# Designing a minibinder for a mobilization protein

The target is a mobilization protein from Lactobacillaceae.

Target sequence: MNPNVKRNMVQVRLNDAEMKQFEAVKLSLSEKTNAATLRELIRLAPLTEEQSQTQVKHLLKEYDDLDAKISALMWDSSNVTKNLNEIAHAANIAKNNDPTNEDTWNWIIQQLQQAFPTIQQLNQLCNETKSYLKKGLDEIGSA

Starting binder sequence: MSVLEKKVRMIDKFQEAISYVEQNLISESPEELIEALEEARDEIEELGDDEETSELGEFFMKNLDALIRIFQ

Predicted starting complex, target first:
């Protein structure tokens, strides 16, 4: 059996308004016959729905990428959070041992100053994440 | 304000507080440093009251709370 044989028939009657719309579609598709117009519309109908699904898939992926960037910020910053908690714990111990003197506070300041390169790493991750989110905001807003 | 705009604003507020502490660590009193950190914490808490923003808000507040404990 030749798969290109057109053995099936569909018949329809159109009122005058419907026929005018069909002729406009026929012209816009550059088809010479009513039958060719119908076959082209049948071919195009799944693509129209597929295009909508593709647009939804792109938006969902864009949102997933933005969420993944937030998660990466929190994950990559785990060392900074750990260092801050260690400094806070050490500061509490130092304050309990010698709560009233300037040397305790100077020591705490020194610990934070030594941690600032690590805190600057967090700041860089924040800048990268913020830039990515703003870019995503512009792309979603443009749609 | 959209969820993405809230997240960007949270990051801005966190960065402002961190930069203030770094620039003023020696020159300001612990009380002034705590006040700036608490202000940022409050703003982030307000932005993080939505289900979609609460995890990021909790992350920033955890780090701000650690810094506050250092100066208390």
């Amino acid at each position: 059996m030749n798969p290109n044989v057109k053995r099936n028939m569909v018949q329809v009657r159109l009122n005058d308004a419907e026929m005018k719309q069909f002729e406009a579609v026929k012209l816009s598709l550059s088809e010479k016959t009513n039958a060719a117009t119908l076959r082209e519309l049948i071919r195009l109908a799944p693509l129209t729905e597929e295009q909508s699904q593709t647009q939804v898939k792109h938006l969902l992926k864009e949102y997933d990428d933005l969420d993944a960037k937030i998660s990466a910020l929190m994950w990559d910053s785990s060392n900074v959070t750990k260092n801050l908690n260690e400094i806070a714990h050490a500061a509490n111990i130092a304050k309990n041992n010698d709560p009233t003197n300037e040397d305790t506070w100077n020591w705490i300041i020194q610990q934070l100053q030594q941690a600032f390169p690590t805190i600057q790493q967090l700041n860089q991750l924040c800048n990268e994440t913020k830039s990515y989110l703003k870019k995503g905001l512009d792309e979603i807003g443009s749609a | 304000m959209s969820v993405l705009e809230k997240k960007v604003r949270m990051i801005d507020k966190f960065q402002e507080a961190i930069s203030y502490v770094e620039q003023n660590l020696i020159s300001e009193s612990p009380e002034e440093l705590i006040e700036a950190l608490e202000e940022a914490r409050d703003e982030i808490e307000e932005l993080g009251d939505d289900e979609e923003t609460s995890e990021l808000g909790e992350f920033f507040m955890k780090n701000l709370d650690a810094l506050i404990r250092i100066f208390q």

All structures and changes in binding described here are computed predictions, not measurements.

## Contacts along helices 1 and 3

What does L4->V + K7->E + I70->W do to the starting binder? In helix 1, L4 lies against target Y63, L66 and L137, and K7 forms a salt bridge with target D67. Binder I70, in helix 3, contacts target I87, A88 and L112.

Result: Predicted affinity is far lower, and the candidate finds no reliable pose. Placing a negative charge near target D67 or crowding position 70 could each be responsible.

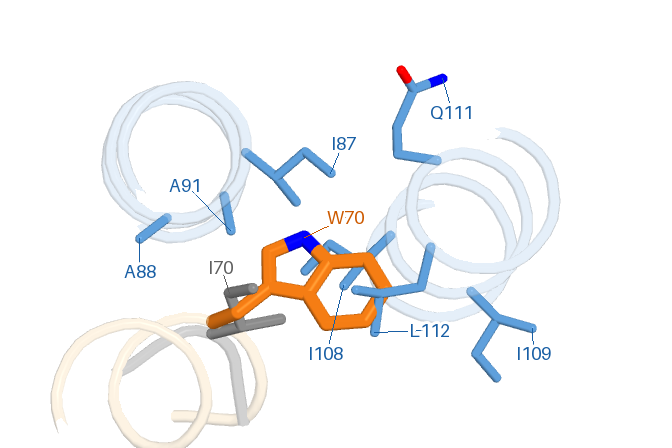
I70->W overlaid on the starting pose near target I87, A88 and L112, with the old side chain gray, the new one orange and target residues blue. Only one of the repeated predictions is pictured each time, with dashes for its possible hydrogen bonds; the text follows the consensus of the predictions, so the two can differ.

How does N63->I fare? This helix 3 asparagine hydrogen-bonds to target T81 and rests against target L84.

Result: The candidate is a better predicted binder and becomes the working design. I63 contacts target V80 and T81, while binder F59 gains target L122. Covering this largely nonpolar patch probably outweighs the lost hydrogen bond.

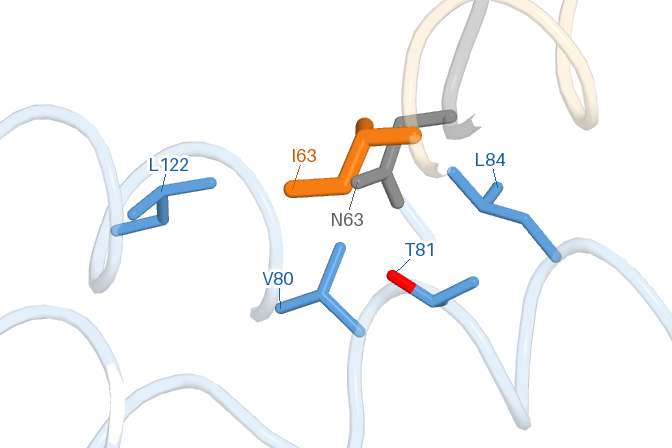
N63->I beside target V80, T81, L84 and L122.

What follows from K7->R + Q15->K + I18->M in helix 1? K7 pairs with target D67, Q15 hydrogen-bonds to target N123, N127 and K130, and I18 grazes target I119.

Result: Computed binding goes down sharply, with no dependable pose. Lysine cannot accept hydrogen bonds as glutamine does and may repel target K130, though it is not tested alone.

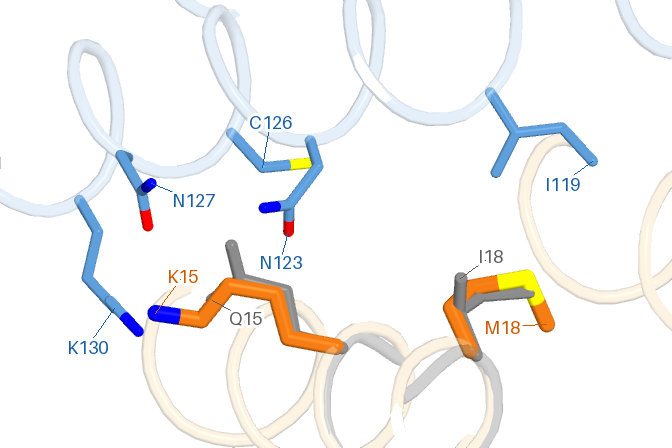
Q15->K and I18->M overlaid on the working design's pose near target I119, N123, N127 and K130.

What about M1->L + Q15->K + E22->I? Binder M1 has no lasting contact, and Q15 makes the hydrogen bonds just described. E22, further along helix 1, lies against target F116 and hydrogen-bonds to target Q120.

Result: This is a far poorer predicted binder, again without a settled pose. Q15->K is shared with the previous candidate, which makes it the leading suspect.

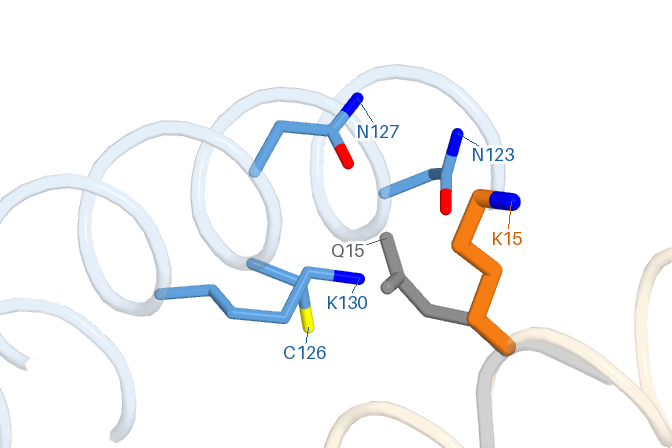
Q15->K overlaid on the working design's pose near target N123, C126, N127 and K130.

What does I70->W do alone? Binder I70 now sits against target L84, I87 and A88, with its backbone hydrogen-bonded to target K95.

Result: Predicted affinity is much lower, and no convincing pose emerges. The indole ring is probably too large for this site, which could by itself explain the first candidate's outcome.

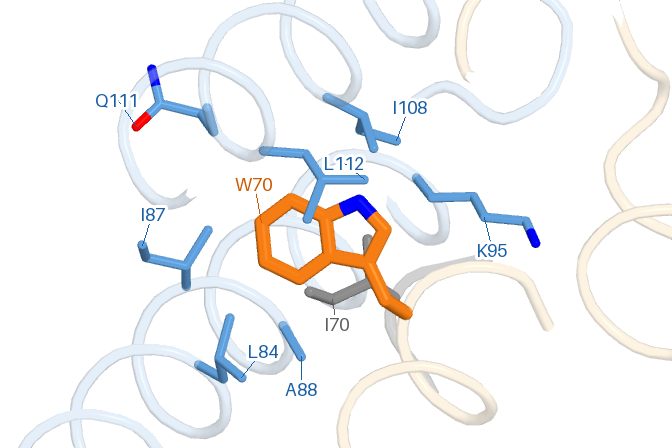
I70->W near target L84, I87, A88, K95 and L112.

## The middle of the interface

How does the binder respond to I11->L? This helix 1 isoleucine contacts target C126, T129 and K130.

Result: Computed binding goes down steeply. L11 touches the same residues, but binder Q15 loses a hydrogen bond to target N123 and binder F59 leaves target L122. Leucine's different branching may shift the neighboring packing, although the contacts hardly account for so large a drop.

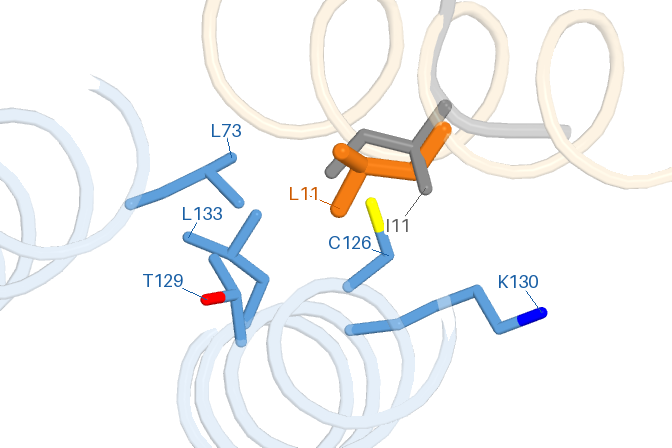
I11->L among target L73, C126, T129, K130 and L133.

What happens with E22->R? The binder's glutamate lies against target F116 and hydrogen-bonds to target Q120.

Result: The candidate is a much poorer predicted binder and cannot be placed with confidence. A long, positively charged side chain may fit badly beside the aromatic ring.

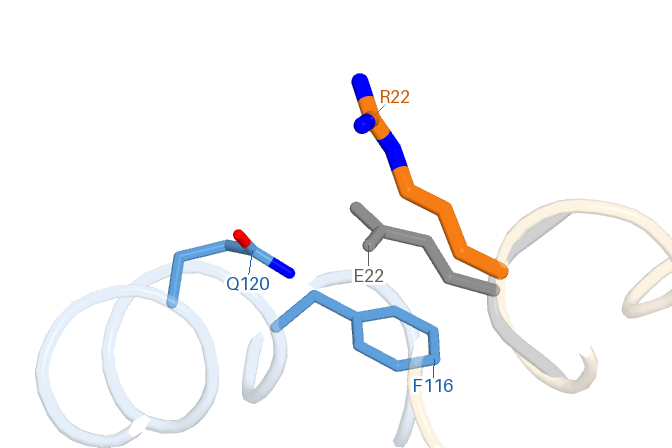
E22->R overlaid on the working design's pose near target F116 and Q120.

What is the effect of Q15->W? Binder Q15 rests on target C126 and hydrogen-bonds to target N123, N127 and K130.

Result: Predicted affinity is far lower, with no reliable pose. Like lysine, tryptophan cannot reproduce the amide's mix of donor and acceptor, which suggests that this polar site specifically suits glutamine.

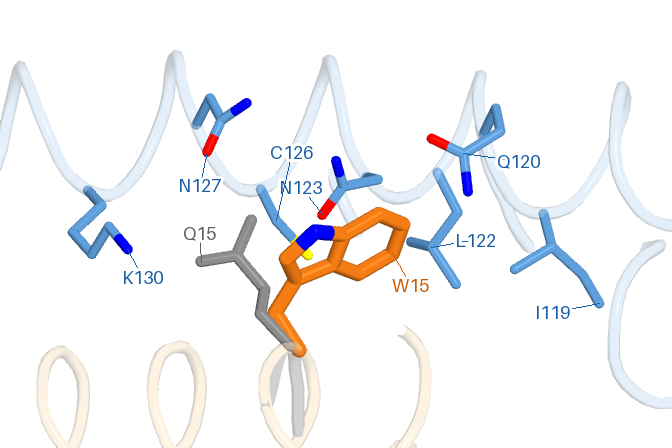
Q15->W overlaid on the working design's pose near target N123, C126, N127 and K130.

Where does F59->H lead? This helix 3 ring contacts target M74, S77 and L122.

Result: Computed binding goes down, and the binder adopts a different pose. H59 meets target E128, T129 and Y132, hydrogen-bonding to T129. The smaller, more polar ring probably holds the original hydrophobic site less well.

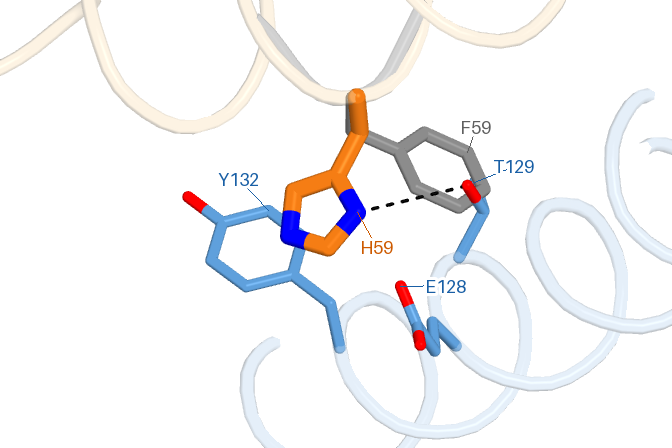
F59->H near target E128, T129 and Y132, with the working design overlaid on the candidate's pose.

What does I11->M + I18->T + L25->V do along helix 1? I11 contacts target C126, T129 and K130, I18 brushes target I119, and L25 covers target I109, L112, Q113 and F116.

Result: Predicted affinity is higher, and all three substitutions enter the working design. M11 additionally reaches target I70, T18 contacts target I119 and hydrogen-bonds to target N123, and V25 keeps target I109 and F116. Flexible methionine may adapt where leucine could not, and T18 may make up for a bond that binder Q15 loses to target N123. No substitution can be credited individually.

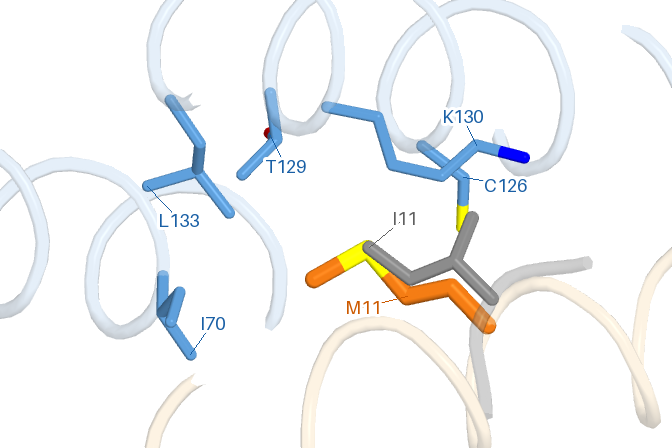
I11->M among target I70, C126, T129, K130 and L133.

## Helix 3 and its neighbors

How does E22->Q + I63->F + Q72->D compare? Binder E22 contacts target F116 and hydrogen-bonds to target Q120, I63 sits on target V80 and T81, and the terminal Q72 grazes target K95.

Result: It is a far poorer predicted binder. Q22 loses target Q120, F63 reaches target V80, L84 and I119, and D72 stays peripheral. Binder T18 loses its hydrogen bond, and binder E55 and L56 lose target M74 and I70 respectively, so the larger ring may be nudging the helices out of place.

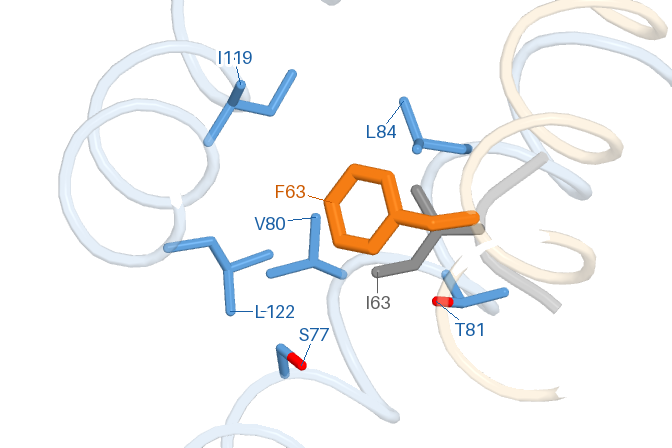
I63->F among target V80, T81, L84, I119 and L122.

What comes of Y20->F + K62->N + R69->S? Binder Y20 has no persistent contact, and K62 only skims target T81. R69 hydrogen-bonds to target N85 and lies against target A88.

Result: Predicted affinity is essentially unchanged, and the working design stays as it is. F20 and N62 remain uninvolved or marginal, while S69 makes only a backbone hydrogen bond to target K95. The arginine's side-chain contacts appear dispensable.

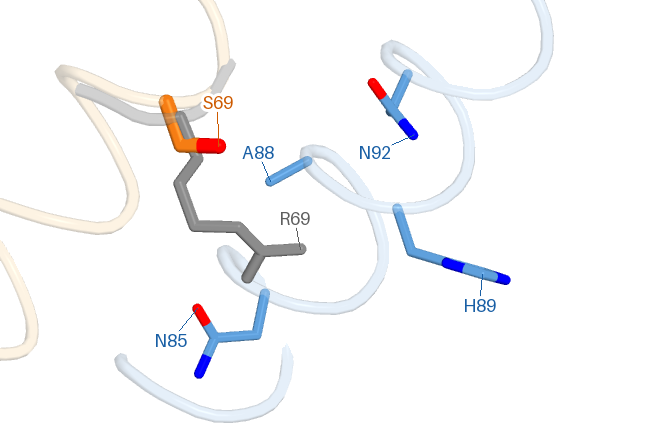
R69->S near target N85, A88, H89 and N92.

What happens with V25->Q + L56->A + I63->V + Q72->H? Binder V25 contacts target I109 and F116, L56 covers target I70 and M74, I63 meets target V80 and T81, and Q72 brushes target K95.

Result: Computed binding goes down a long way. Q25 loses target I109, A56 scarcely reaches target M74, V63 trades target T81 for L122, and H72 makes only glancing contacts. Thinning several hydrophobic contacts at once is the likely cost.

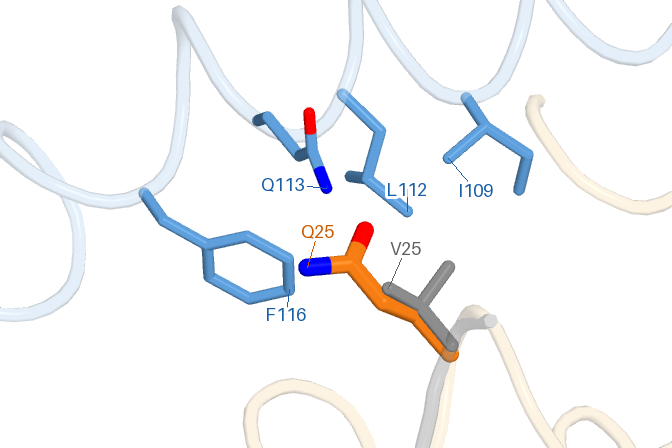
V25->Q near target I109, L112, Q113 and F116.

What about V21->I + E22->G + I26->W + L56->R? Binder V21 and E22 lie against target F116, with E22 also bonded to target Q120. I26 grazes target I109 and Q113, and L56 covers target I70 and M74.

Result: Predicted affinity is much lower. W26 does contact target N106, I109 and Q113, and R56 adds a salt bridge to target D67 and a hydrogen bond to target S71. However, binder positions 21, 22 and 25 all largely let go of target F116. That loss, along with glycine's tendency to weaken helices, may outweigh the additions.

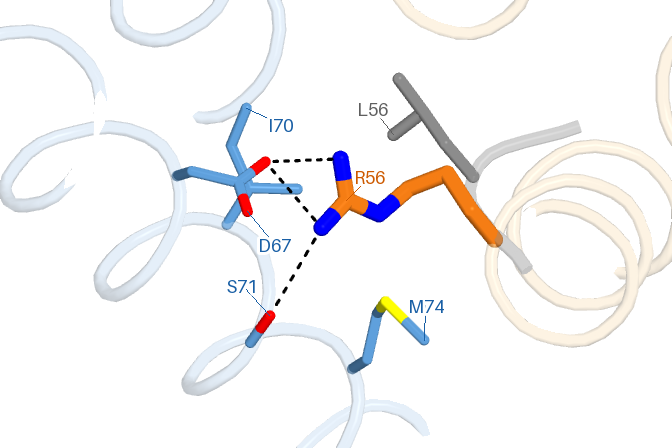
L56->R near target D67, I70, S71 and M74.

## Helix 1 and the edges of the site

What does K7->R + V8->I + F14->Y + E22->I bring? Binder K7 pairs with target D67, V8 touches target K130, F14 contacts target L122 and N123, and E22 meets target F116 and Q120.

Result: The candidate is a better predicted binder and takes over as the working design. R7 keeps the salt bridge, I8 extends to target L133 and K134, Y14 retains target L122, and I22 covers target F116, I119 and Q120. Broader hydrophobic packing plausibly helps, though the contributions cannot be separated. K7->R and E22->I each appeared earlier alongside Q15->K, so suspicion of that lysine grows.

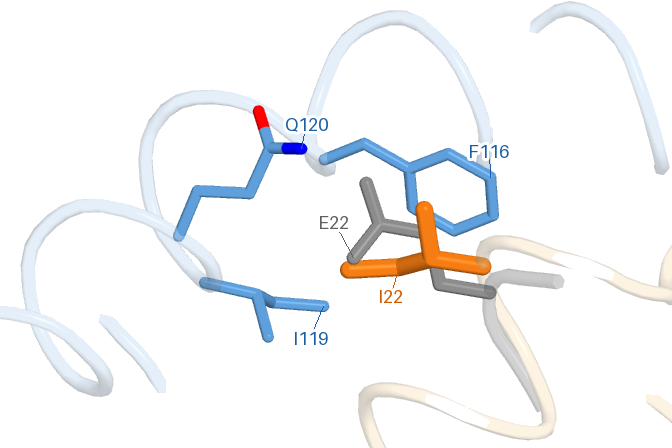
E22->I beside target F116, I119 and Q120.

How does L4->D + E45->A + K62->N fare? Binder L4 contacts target L66 and L137. E45, in helix 2, has no regular partner, and K62 skims target T81.

Result: Computed binding goes down heavily, leaving no trustworthy pose. K62->N was tolerated earlier and position 45 makes no steady contact, so a charge against the target's leucines is the likeliest cause.

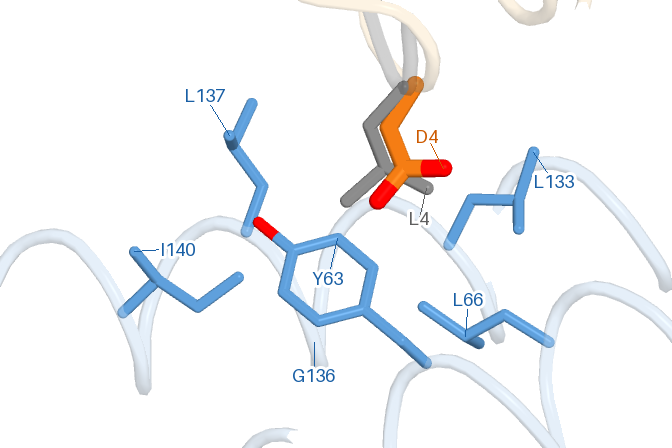
L4->D overlaid on the working design's pose near target Y63, L66, L133 and L137.

What is the effect of R7->H + I8->Y + I63->A + R69->K? Binder R7 pairs with target D67, I8 contacts target K130, L133 and K134, I63 sits on target V80 and T81, and R69 hydrogen-bonds to target N85.

Result: This is a much poorer predicted binder. H7 loses the salt bridge, Y8 loses target K134, and A63 and K69 make only faint contacts. Since serine was tolerated at position 69, the other substitutions probably matter more.

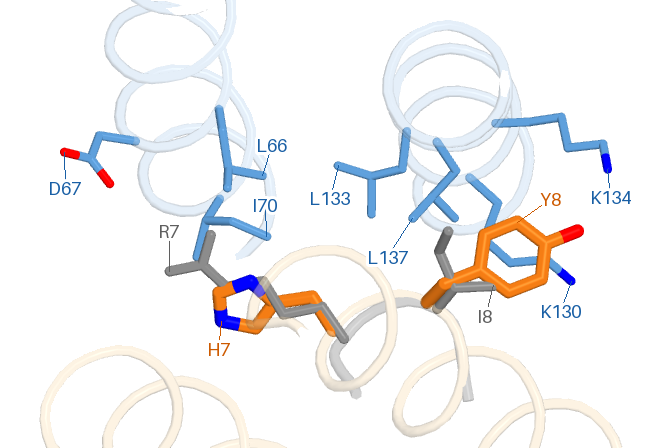
I8->Y and R7->H near target D67, I70, K130, L133 and K134.

## What this target wants

The best design carries K7->R + V8->I + I11->M + F14->Y + I18->T + E22->I + L25->V + N63->I. It is a far better predicted binder than the start, and its interface is modelled with confidence.

Final binder sequence: MSVLEKRIRMMDKYQEATSYVIQNVISESPEELIEALEEARDEIEELGDDEETSELGEFFMKILDALIRIFQ

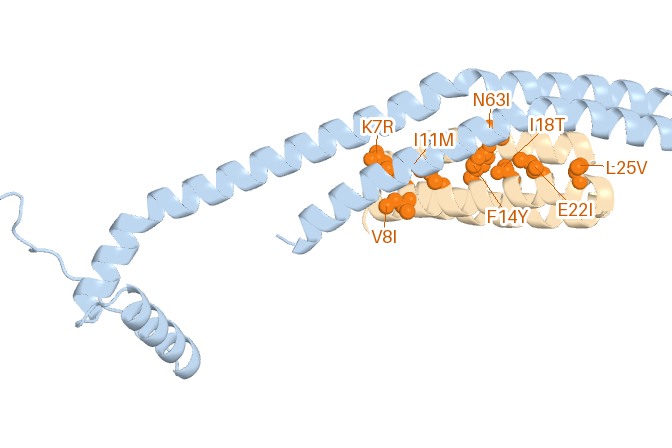
The final complex, with the target pale blue, the binder pale orange and side chains that differ from the start as orange spheres.

The predictions favor a mostly hydrophobic face on binder helices 1 and 3. In helix 1, that means L4 against target L66 and L137, I8 against target L133, M11 by target C126, a ring at position 14 on target L122, and I22 and V25 around target F116. In helix 3, they favor L56 and F59 over target M74, I63 on target V80, and a side chain of isoleucine's size at position 70. Of the adopted substitutions, only N63->I is tested alone.

The favored polar contacts are a positive charge at binder position 7 for target D67, Q15 for target N123, N127 and K130, and T18 for target N123. Binder positions 20, 62 and 69 appear more forgiving.

Single substitutions argue against tryptophan at binder positions 15 and 70, leucine at 11, arginine at 22 and histidine at 59. With less certainty, the combined candidates also disfavor lysine at 15, aspartate at 4, glycine at 22 and trimming the hydrophobic side chains at 56 and 63.